Q: The target is PtpB, a low molecular weight protein-tyrosine-phosphatase from Staphylococcaceae. Its sequence is: MKIIFVCTGNTCRSPLAESYAKTQFRNEGTAFESRGLMVFADGISPLSKRIIEREGLEEPSSPRQLMGEDTEEALLLVMTKAHKRAVKDQFPSSDVRMISEFSEGTVEDVIDPYGGSEADYERAFRQLKQFIDKFRL

The starting design is a minibinder of 86 residues: GGVSVEAVVRRDGDKLRLRFVVRAPSGRVLLKYEQVVKISEKPYFPTDDELERILRHKGFSEEDIEFIKRAYREWVERQRAIKAQQ

Predicted starting complex, target first:
């Protein structure tokens, strides 16, 4: 089973989700990756990197554009309702769900910390941990 | 003002090459997007508001933001025009 976390830039939220899920579910047979809908950057946000280092999490992959091939054998977990619509519009056959839906069956966006403070990144990370901790794989 | 924009939309068979690059007067790359997609796909394009937020965070001036946004709109419209001929 493969899970791909998706946000817009693949620099803030989806790398954190990838890193946390890899760490939390180490040796459980699920592969975790992340992608972006429009990738401008070569590397993850310094503030996300700081959290990954502080928490001792597995390293995420570098920012990478979501492509049609990625969707063929993966569950896509997006951060927001808008992301879900965008992925369905671009890849109608994809299996895409919000991370909140997969975790708890709810509709809740993960806040976008881009351009924000350390506190914004901490809040996003806290949301991601809470959702991912409840995954049943 | 001082920035330049390279905005490319080019069809290559069943694929579409998309490139949007903003450079400082020095030639240094300030913002870059480059992808090849299937011409049948509907690639995601940030809204003008989303783009503006990114540009403000990166410290672009108001003049440069307006210039980049204008180039961005034209780039998206060219993508739409090429796909509409399918």

Where on the target does it sit?

A: It covers a site made mostly of loops, including the target's nonpolar L37, M38 and F40, with Q65 and F91 in other loops and a stretch running from D112 to G115. All structures and binding effects described here are computed predictions, not measurements. Each variant is compared with the best design so far, called the template.

Q: Binder L31 rests against target F40, and binder E41, in a loop, against target F91. Would the L31F+E41R variant lose grip on the target?

A: Yes, its grip is predicted to loosen. No reliable bound arrangement emerges, so the new contacts are unknown. The bulkier ring, the reversed charge or both could be responsible.

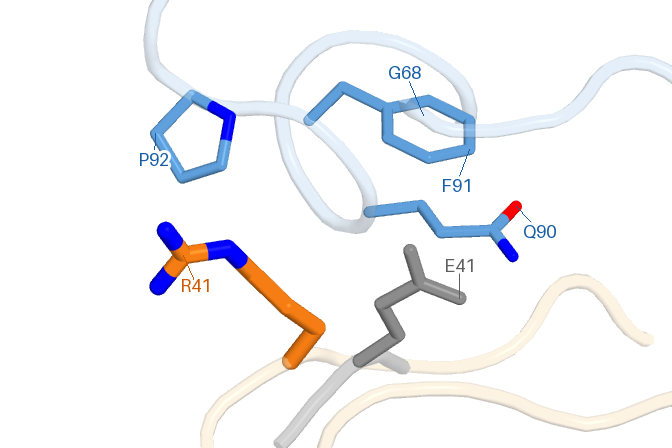
Binder change E41R near target G68, Q90, F91 and P92, with the old side chain gray, the new one orange and target residues blue. Throughout, dashed lines are the polar contacts of just the one model drawn; the description keeps to bonds found in a majority of the models.

Q: Binder K32, on the third strand, only grazes target V39 and F40, while E41 meets target F91. After K32V+E41T, does the binder attach better?

A: No, it is predicted to attach far less well, and its placement is uncertain. Since K32 makes so little contact, losing the glutamate is a plausible cause, but the pair does not separate the two changes.

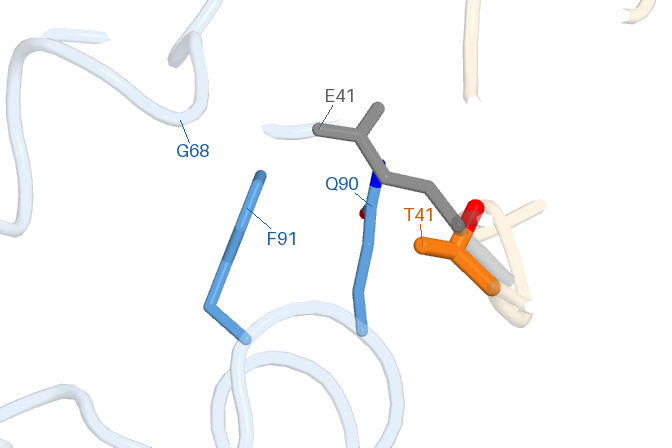
Binder change E41T beside target G68, Q90 and F91.

Q: On the same strand, binder Y33 lies against target M38 and F40. Does Y33I help or hurt?

A: It helps greatly in the predictions, and this variant becomes the template. I33 keeps the contact with target M38 but not F40, and binder W75 loses its contact with M38. Fewer contacts do not explain the gain. Perhaps the compact, branched isoleucine, which suits a strand, fits this nonpolar patch more easily than tyrosine.

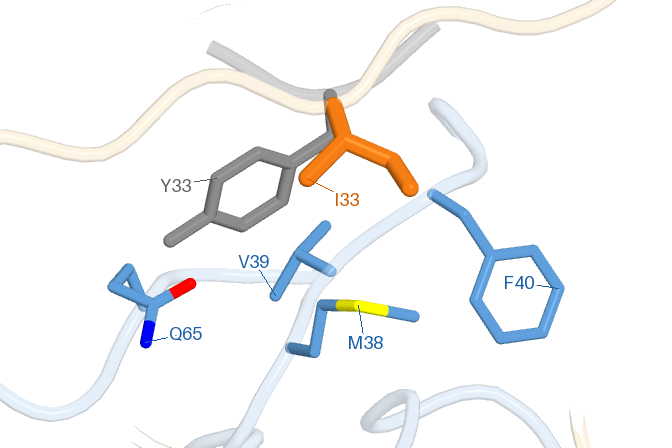
Binder change Y33I with target M38, V39, F40 and Q65.

Q: Binder V36 brushes target M67, and I54, in the binder's first helix, sits against target F40 and Y114. Briefly: V36L+I54M and binding?

A: The pair sharply impairs predicted binding. Both new residues keep the same partners, so the contacts offer no explanation. Flexible methionine may fit the two aromatic rings less snugly, or leucine may suit the strand less than valine does.

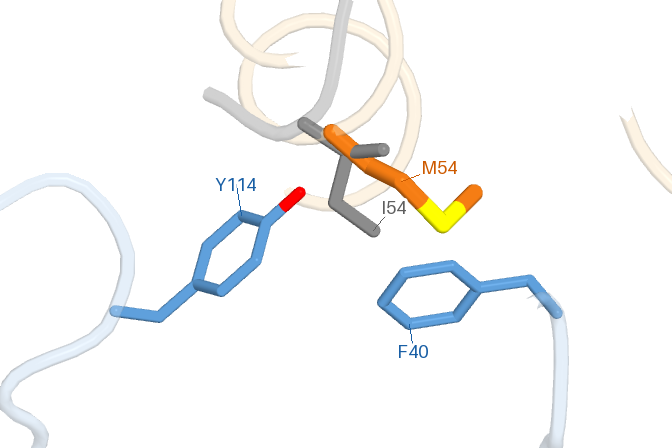
Binder change I54M beside target F40 and Y114.

Q: Binder Q35 contacts target Q65, and the binder's loop residue K42 forms a salt bridge with target D89. Would Q35R+K42T loosen the grip?

A: Yes, the modelled grip loosens a great deal. R35 reaches target M38 as well as Q65, and binder E50 gains a hydrogen bond to target T8. However, T42 only skims target D89 and Q90, and binder E41 leaves target F91. The loop's losses may outweigh the gains, or arginine's charge may sit poorly beside M38.

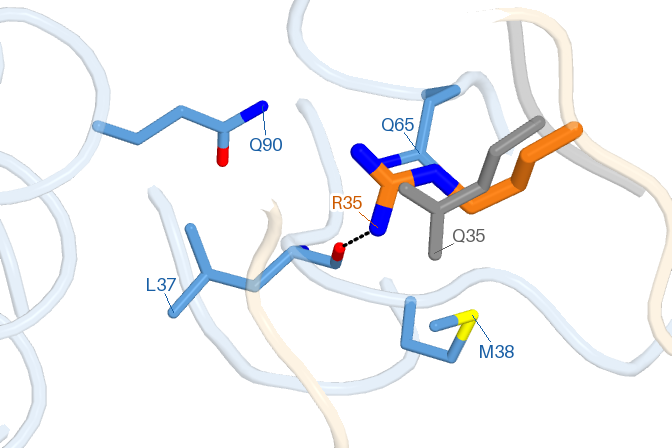
Binder change Q35R among target L37, M38, Q65 and Q90.

Q: Binder Y44, in the loop, leans on target L37 and A86, while Q35 meets target Q65. Does the binder attach better after Q35M+Y44E?

A: No, it is expected to attach much less well, with no dependable picture of the complex. Putting a charge where an aromatic ring covers nonpolar side chains is a likely cost, though this variant does not isolate it.

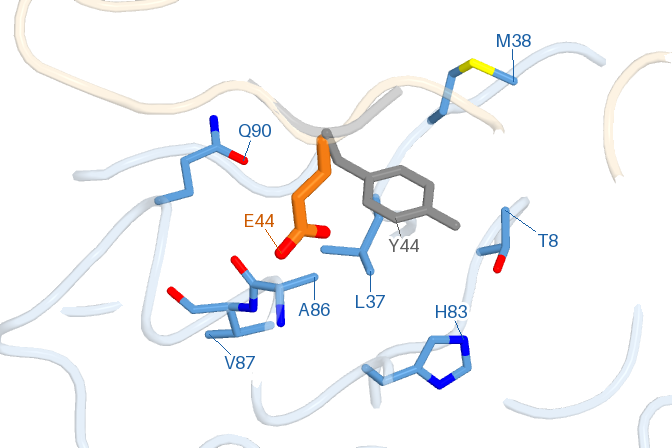
Binder change Y44E, laid onto the earlier design's pose, with target T8, L37, M38, H83, A86, V87 and Q90.

Q: In the first helix, binder H57 lies over target Y114 and G115. Does H57Q help or hurt?

A: It hurts predicted binding. Q57 touches the same two residues, so the reason is not evident from the contacts. A flat histidine ring may match that surface better than a flexible side chain ending in an amide.

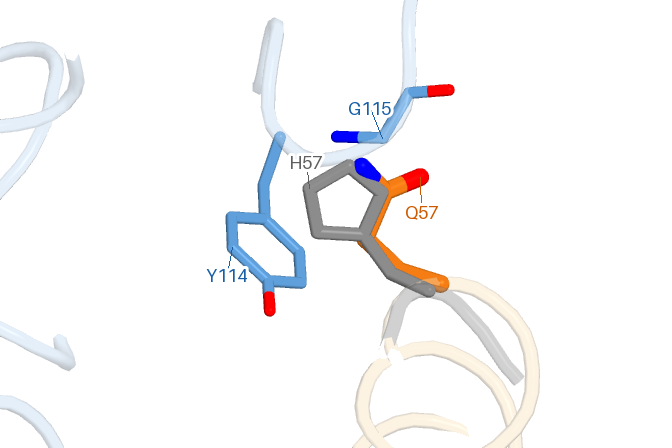
Binder change H57Q next to target Y114 and G115.

Q: Binder E41 rests on target F91. In short, what does E41L alone do to binding?

A: It severely impairs computed binding, and the binder can no longer be placed with confidence. Leucine might seem a natural partner for phenylalanine, but the result suggests that this loop position needs something glutamate supplies, such as its charge or its ability to accept hydrogen bonds.

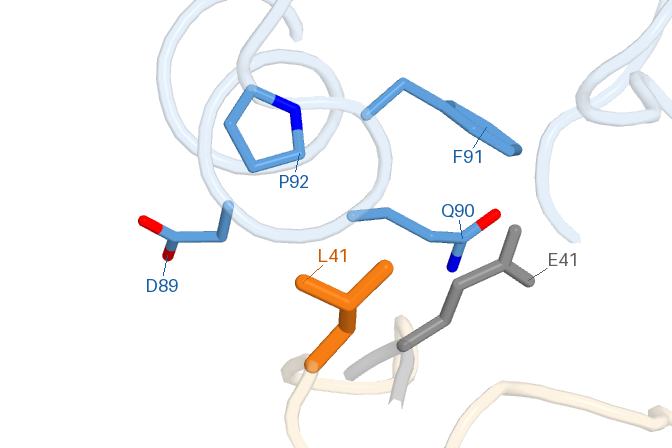
Binder change E41L near target D89, Q90, F91 and P92.

Q: Binder K32 hardly reaches target V39 and F40, and Q35 sits against target Q65. Would the K32L+Q35M variant lose grip?

A: Yes, its predicted grip is far looser, and there is no trustworthy structure to read contacts from. Both changes replace polar side chains on the strand with greasy ones, but either could account for the loss.

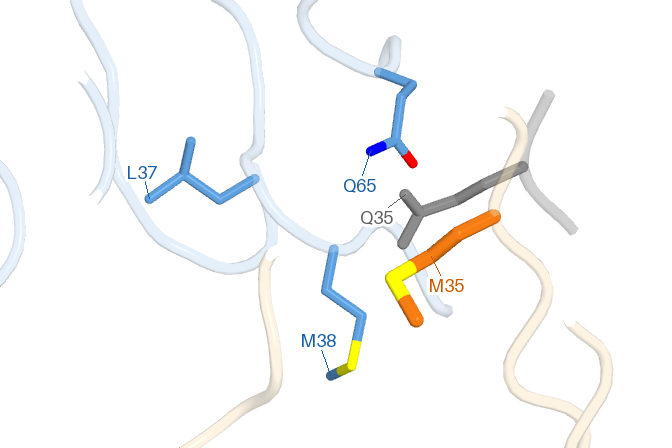
Binder change Q35M with target L37, M38 and Q65.

Q: Binder Y44 covers target L37 and A86. After Y44F, which removes only the hydroxyl, does the binder attach better?

A: No, it is predicted to attach less well. F44 keeps both partners and adds target M38, so lost packing is not the apparent cause. The hydroxyl may help by suiting polar surroundings or steadying the loop.

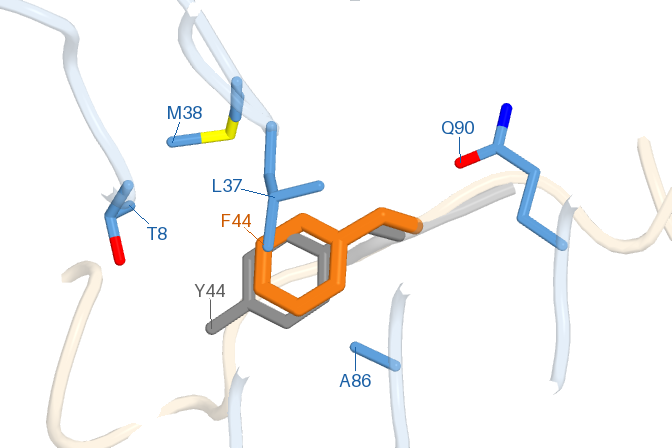
Binder change Y44F among target T8, L37, M38, A86 and Q90.

Q: Binder E41 touches target F91, and binder H57 touches target Y114 and G115. Does E41D+H57R help or hurt?

A: It hurts badly in the predictions, leaving the bound position unresolved. Aspartate keeps the charge but shortens the reach, while arginine replaces a compact ring with a long, charged chain. Either could disturb the fit.

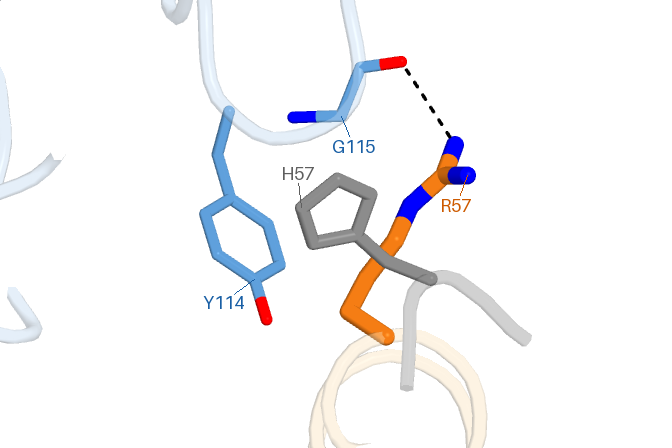
Binder change H57R beside target Y114 and G115.

Q: Binder Q35 lies against target Q65. Briefly: Q35P and binding?

A: It impairs modelled binding. P35 makes only faint contact with target Q65. Proline is short and lacks the backbone hydrogen that strands use to pair, so it may weaken both the contact and the strand.

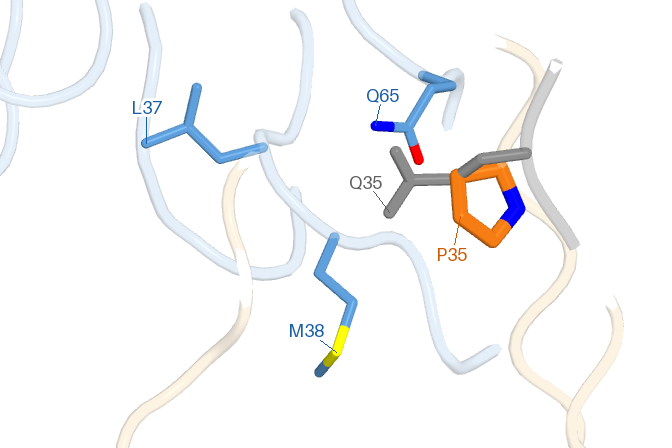
Binder change Q35P near target L37, M38 and Q65.

Q: Binder I33 presses on target M38, and binder Y44 on target L37 and A86. Would I33S+Y44L cost the binder its grip?

A: Yes, the grip is expected to loosen greatly, and no convincing complex appears. Serine removes most of a nonpolar side chain and leucine removes a ring, which probably leaves target L37 and M38 poorly covered. The share of each is unknown.

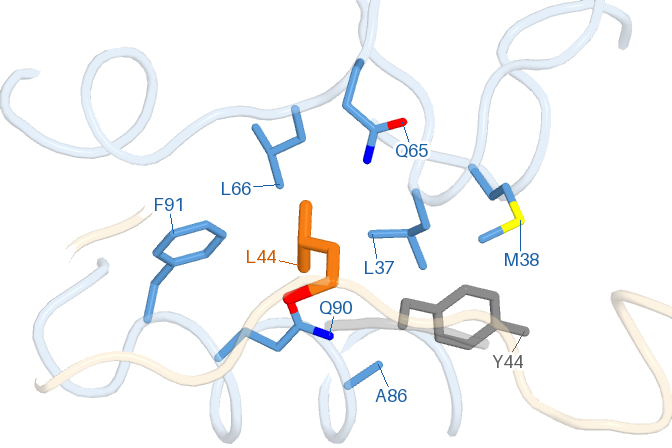
Binder change Y44L with target L37, M38, Q65, L66, A86, Q90 and F91.

Q: Binder R53 forms a salt bridge with target D112, and Y44 contacts target L37 and A86. Is attachment better after Y44F+R53D?

A: No, predicted attachment is far weaker, with no secure placement. Y44F alone is less damaging, which suggests that R53D adds to the harm. It would put a negative charge opposite target D112, turning attraction into repulsion.

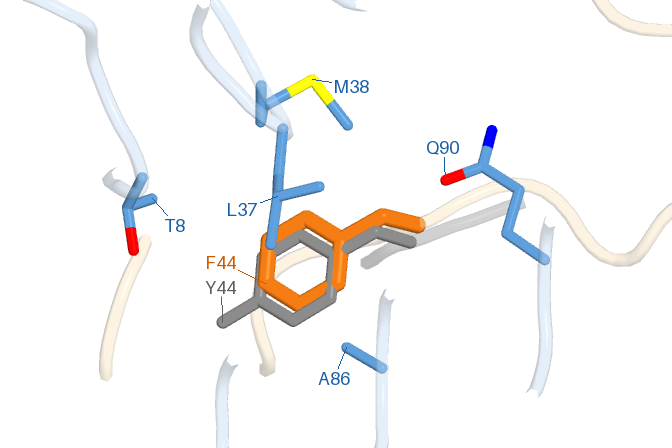
Binder change Y44F near target T8, L37, M38, A86 and Q90.

Q: Binder K42 lies against target D89 and pairs with its charge. Does K42N help or hurt?

A: Neither: predicted binding is about the same, and the template keeps K42. N42 still touches target D89 and forms a hydrogen bond to its backbone. That bond may make up for the salt bridge, or the bridge may contribute little.

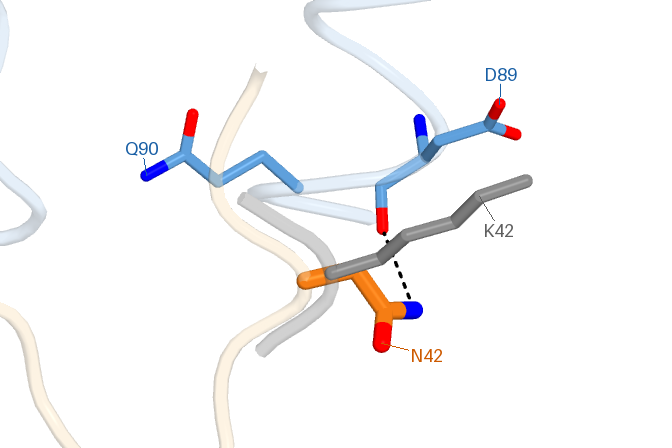
Binder change K42N beside target D89 and Q90.

Q: Binder V36 makes only glancing contact with target M67. In brief, what does V36E do to binding?

A: It impairs it, by prediction. E36 is just as marginal a neighbor of target M67, so the contacts give no clear reason. Valine favors strands and may matter more for the binder's own shape.

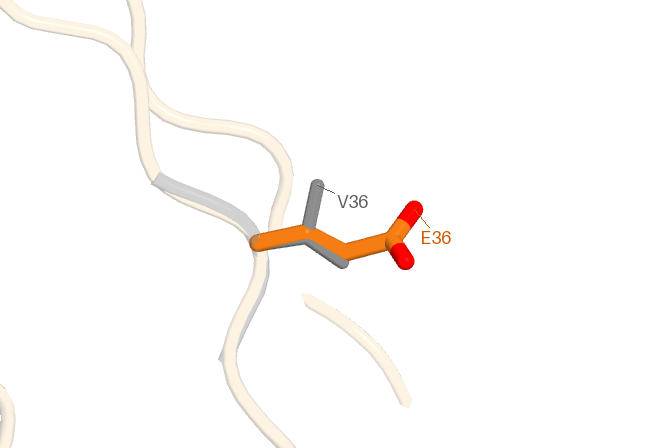
Binder change V36E, with no target residue close enough to be drawn.

Q: Binder Q35 meets target Q65, while Y72, in the binder's second helix, has no consistent target contact. Would the Q35M+Y72F variant lose grip?

A: No, its grip is predicted to tighten, and both changes join Y33I in the template. M35 stays against target Q65, and F72 reaches target M38. Binder V36 now settles on target M67, and its backbone forms a hydrogen bond to target Q65. Extra nonpolar cover for M38 is a plausible reason. Q35M also occurs in two much poorer variants, but neither change appears alone, so neither gets sole credit.

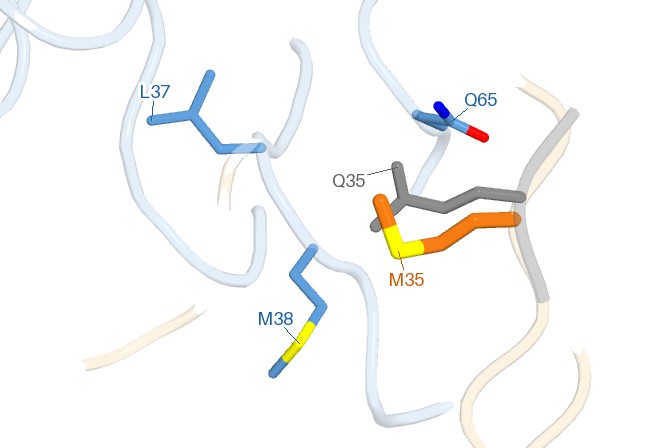
Binder change Q35M beside target L37, M38 and Q65.

Q: Binder P46, in the loop, touches target M38. Binder R53 pairs with target D112 and donates a hydrogen bond to the backbone of target Y114. After P46L+R53K, does the binder attach better?

A: Yes, it is predicted to attach better, and this variant becomes the template. L46 stays on target M38, while K53 keeps the salt bridge and lies against target Y114. Binder L31 gains contact with target F40, and binder F45 and W75 with target M38, although the new V36 contacts and the K42 salt bridge disappear. The pair may let the binder settle more closely around the nonpolar patch, but their separate effects are unknown.

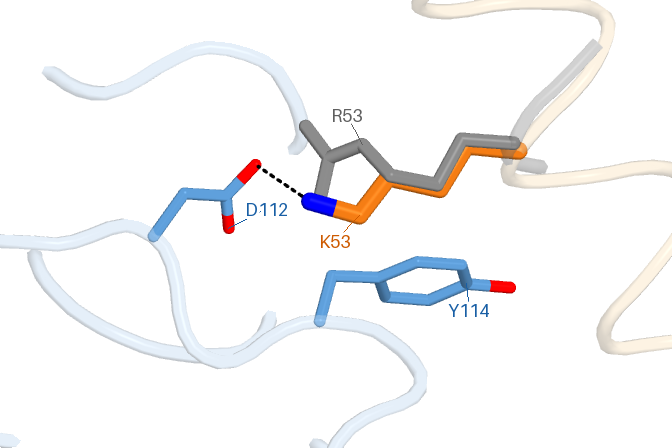
Binder change R53K with target D112 and Y114.

Q: Which design comes out best overall?

A: The one carrying Y33I+Q35M+P46L+R53K+Y72F. Its predicted binding is far better than that of the start, and its interface is modelled with confidence. Its sequence is: GGVSVEAVVRRDGDKLRLRFVVRAPSGRVLLKIEMVVKISEKPYFLTDDELEKILRHKGFSEEDIEFIKRAFREWVERQRAIKAQQ

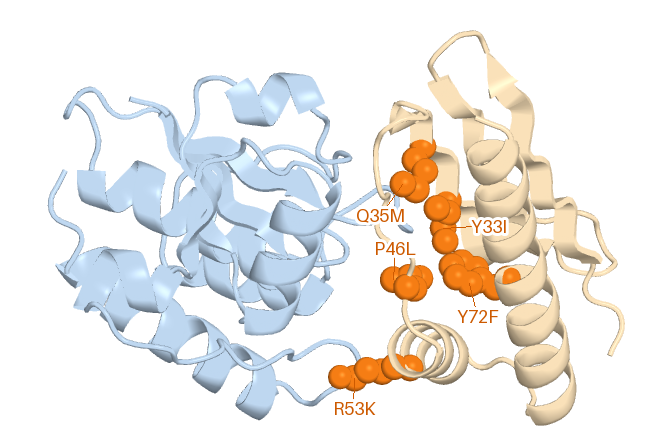
The whole final complex, with the target pale blue, the binder pale orange and the side chains that differ from the start as orange spheres.

Q: What does this target want from a binder?

A: The predictions favor a nonpolar enclosure for target M38, supplied by binder I33, M35, F45, L46, F72 and W75, with binder L31, I33 and I54 covering target F40. The clearest single gain comes from isoleucine in place of tyrosine at position 33.

Around that core, they favor particular polar and aromatic side chains. Binder position 41 suits glutamate, which in the final design touches target F91 and forms a hydrogen bond to target Q90. Position 44 suits tyrosine over target L37 and A86, position 53 a positive charge facing target D112, and position 57 histidine against target Y114 and G115. Binder E50 adds a hydrogen bond to target T8, and position 42 accepts lysine or asparagine.

The single changes to avoid in the binder are E41L above all, then Y44F, H57Q, Q35P and V36E. On the less direct evidence of paired changes, the predictions also disfavor an acid at 44 or 53, serine at 33 and methionine at 54.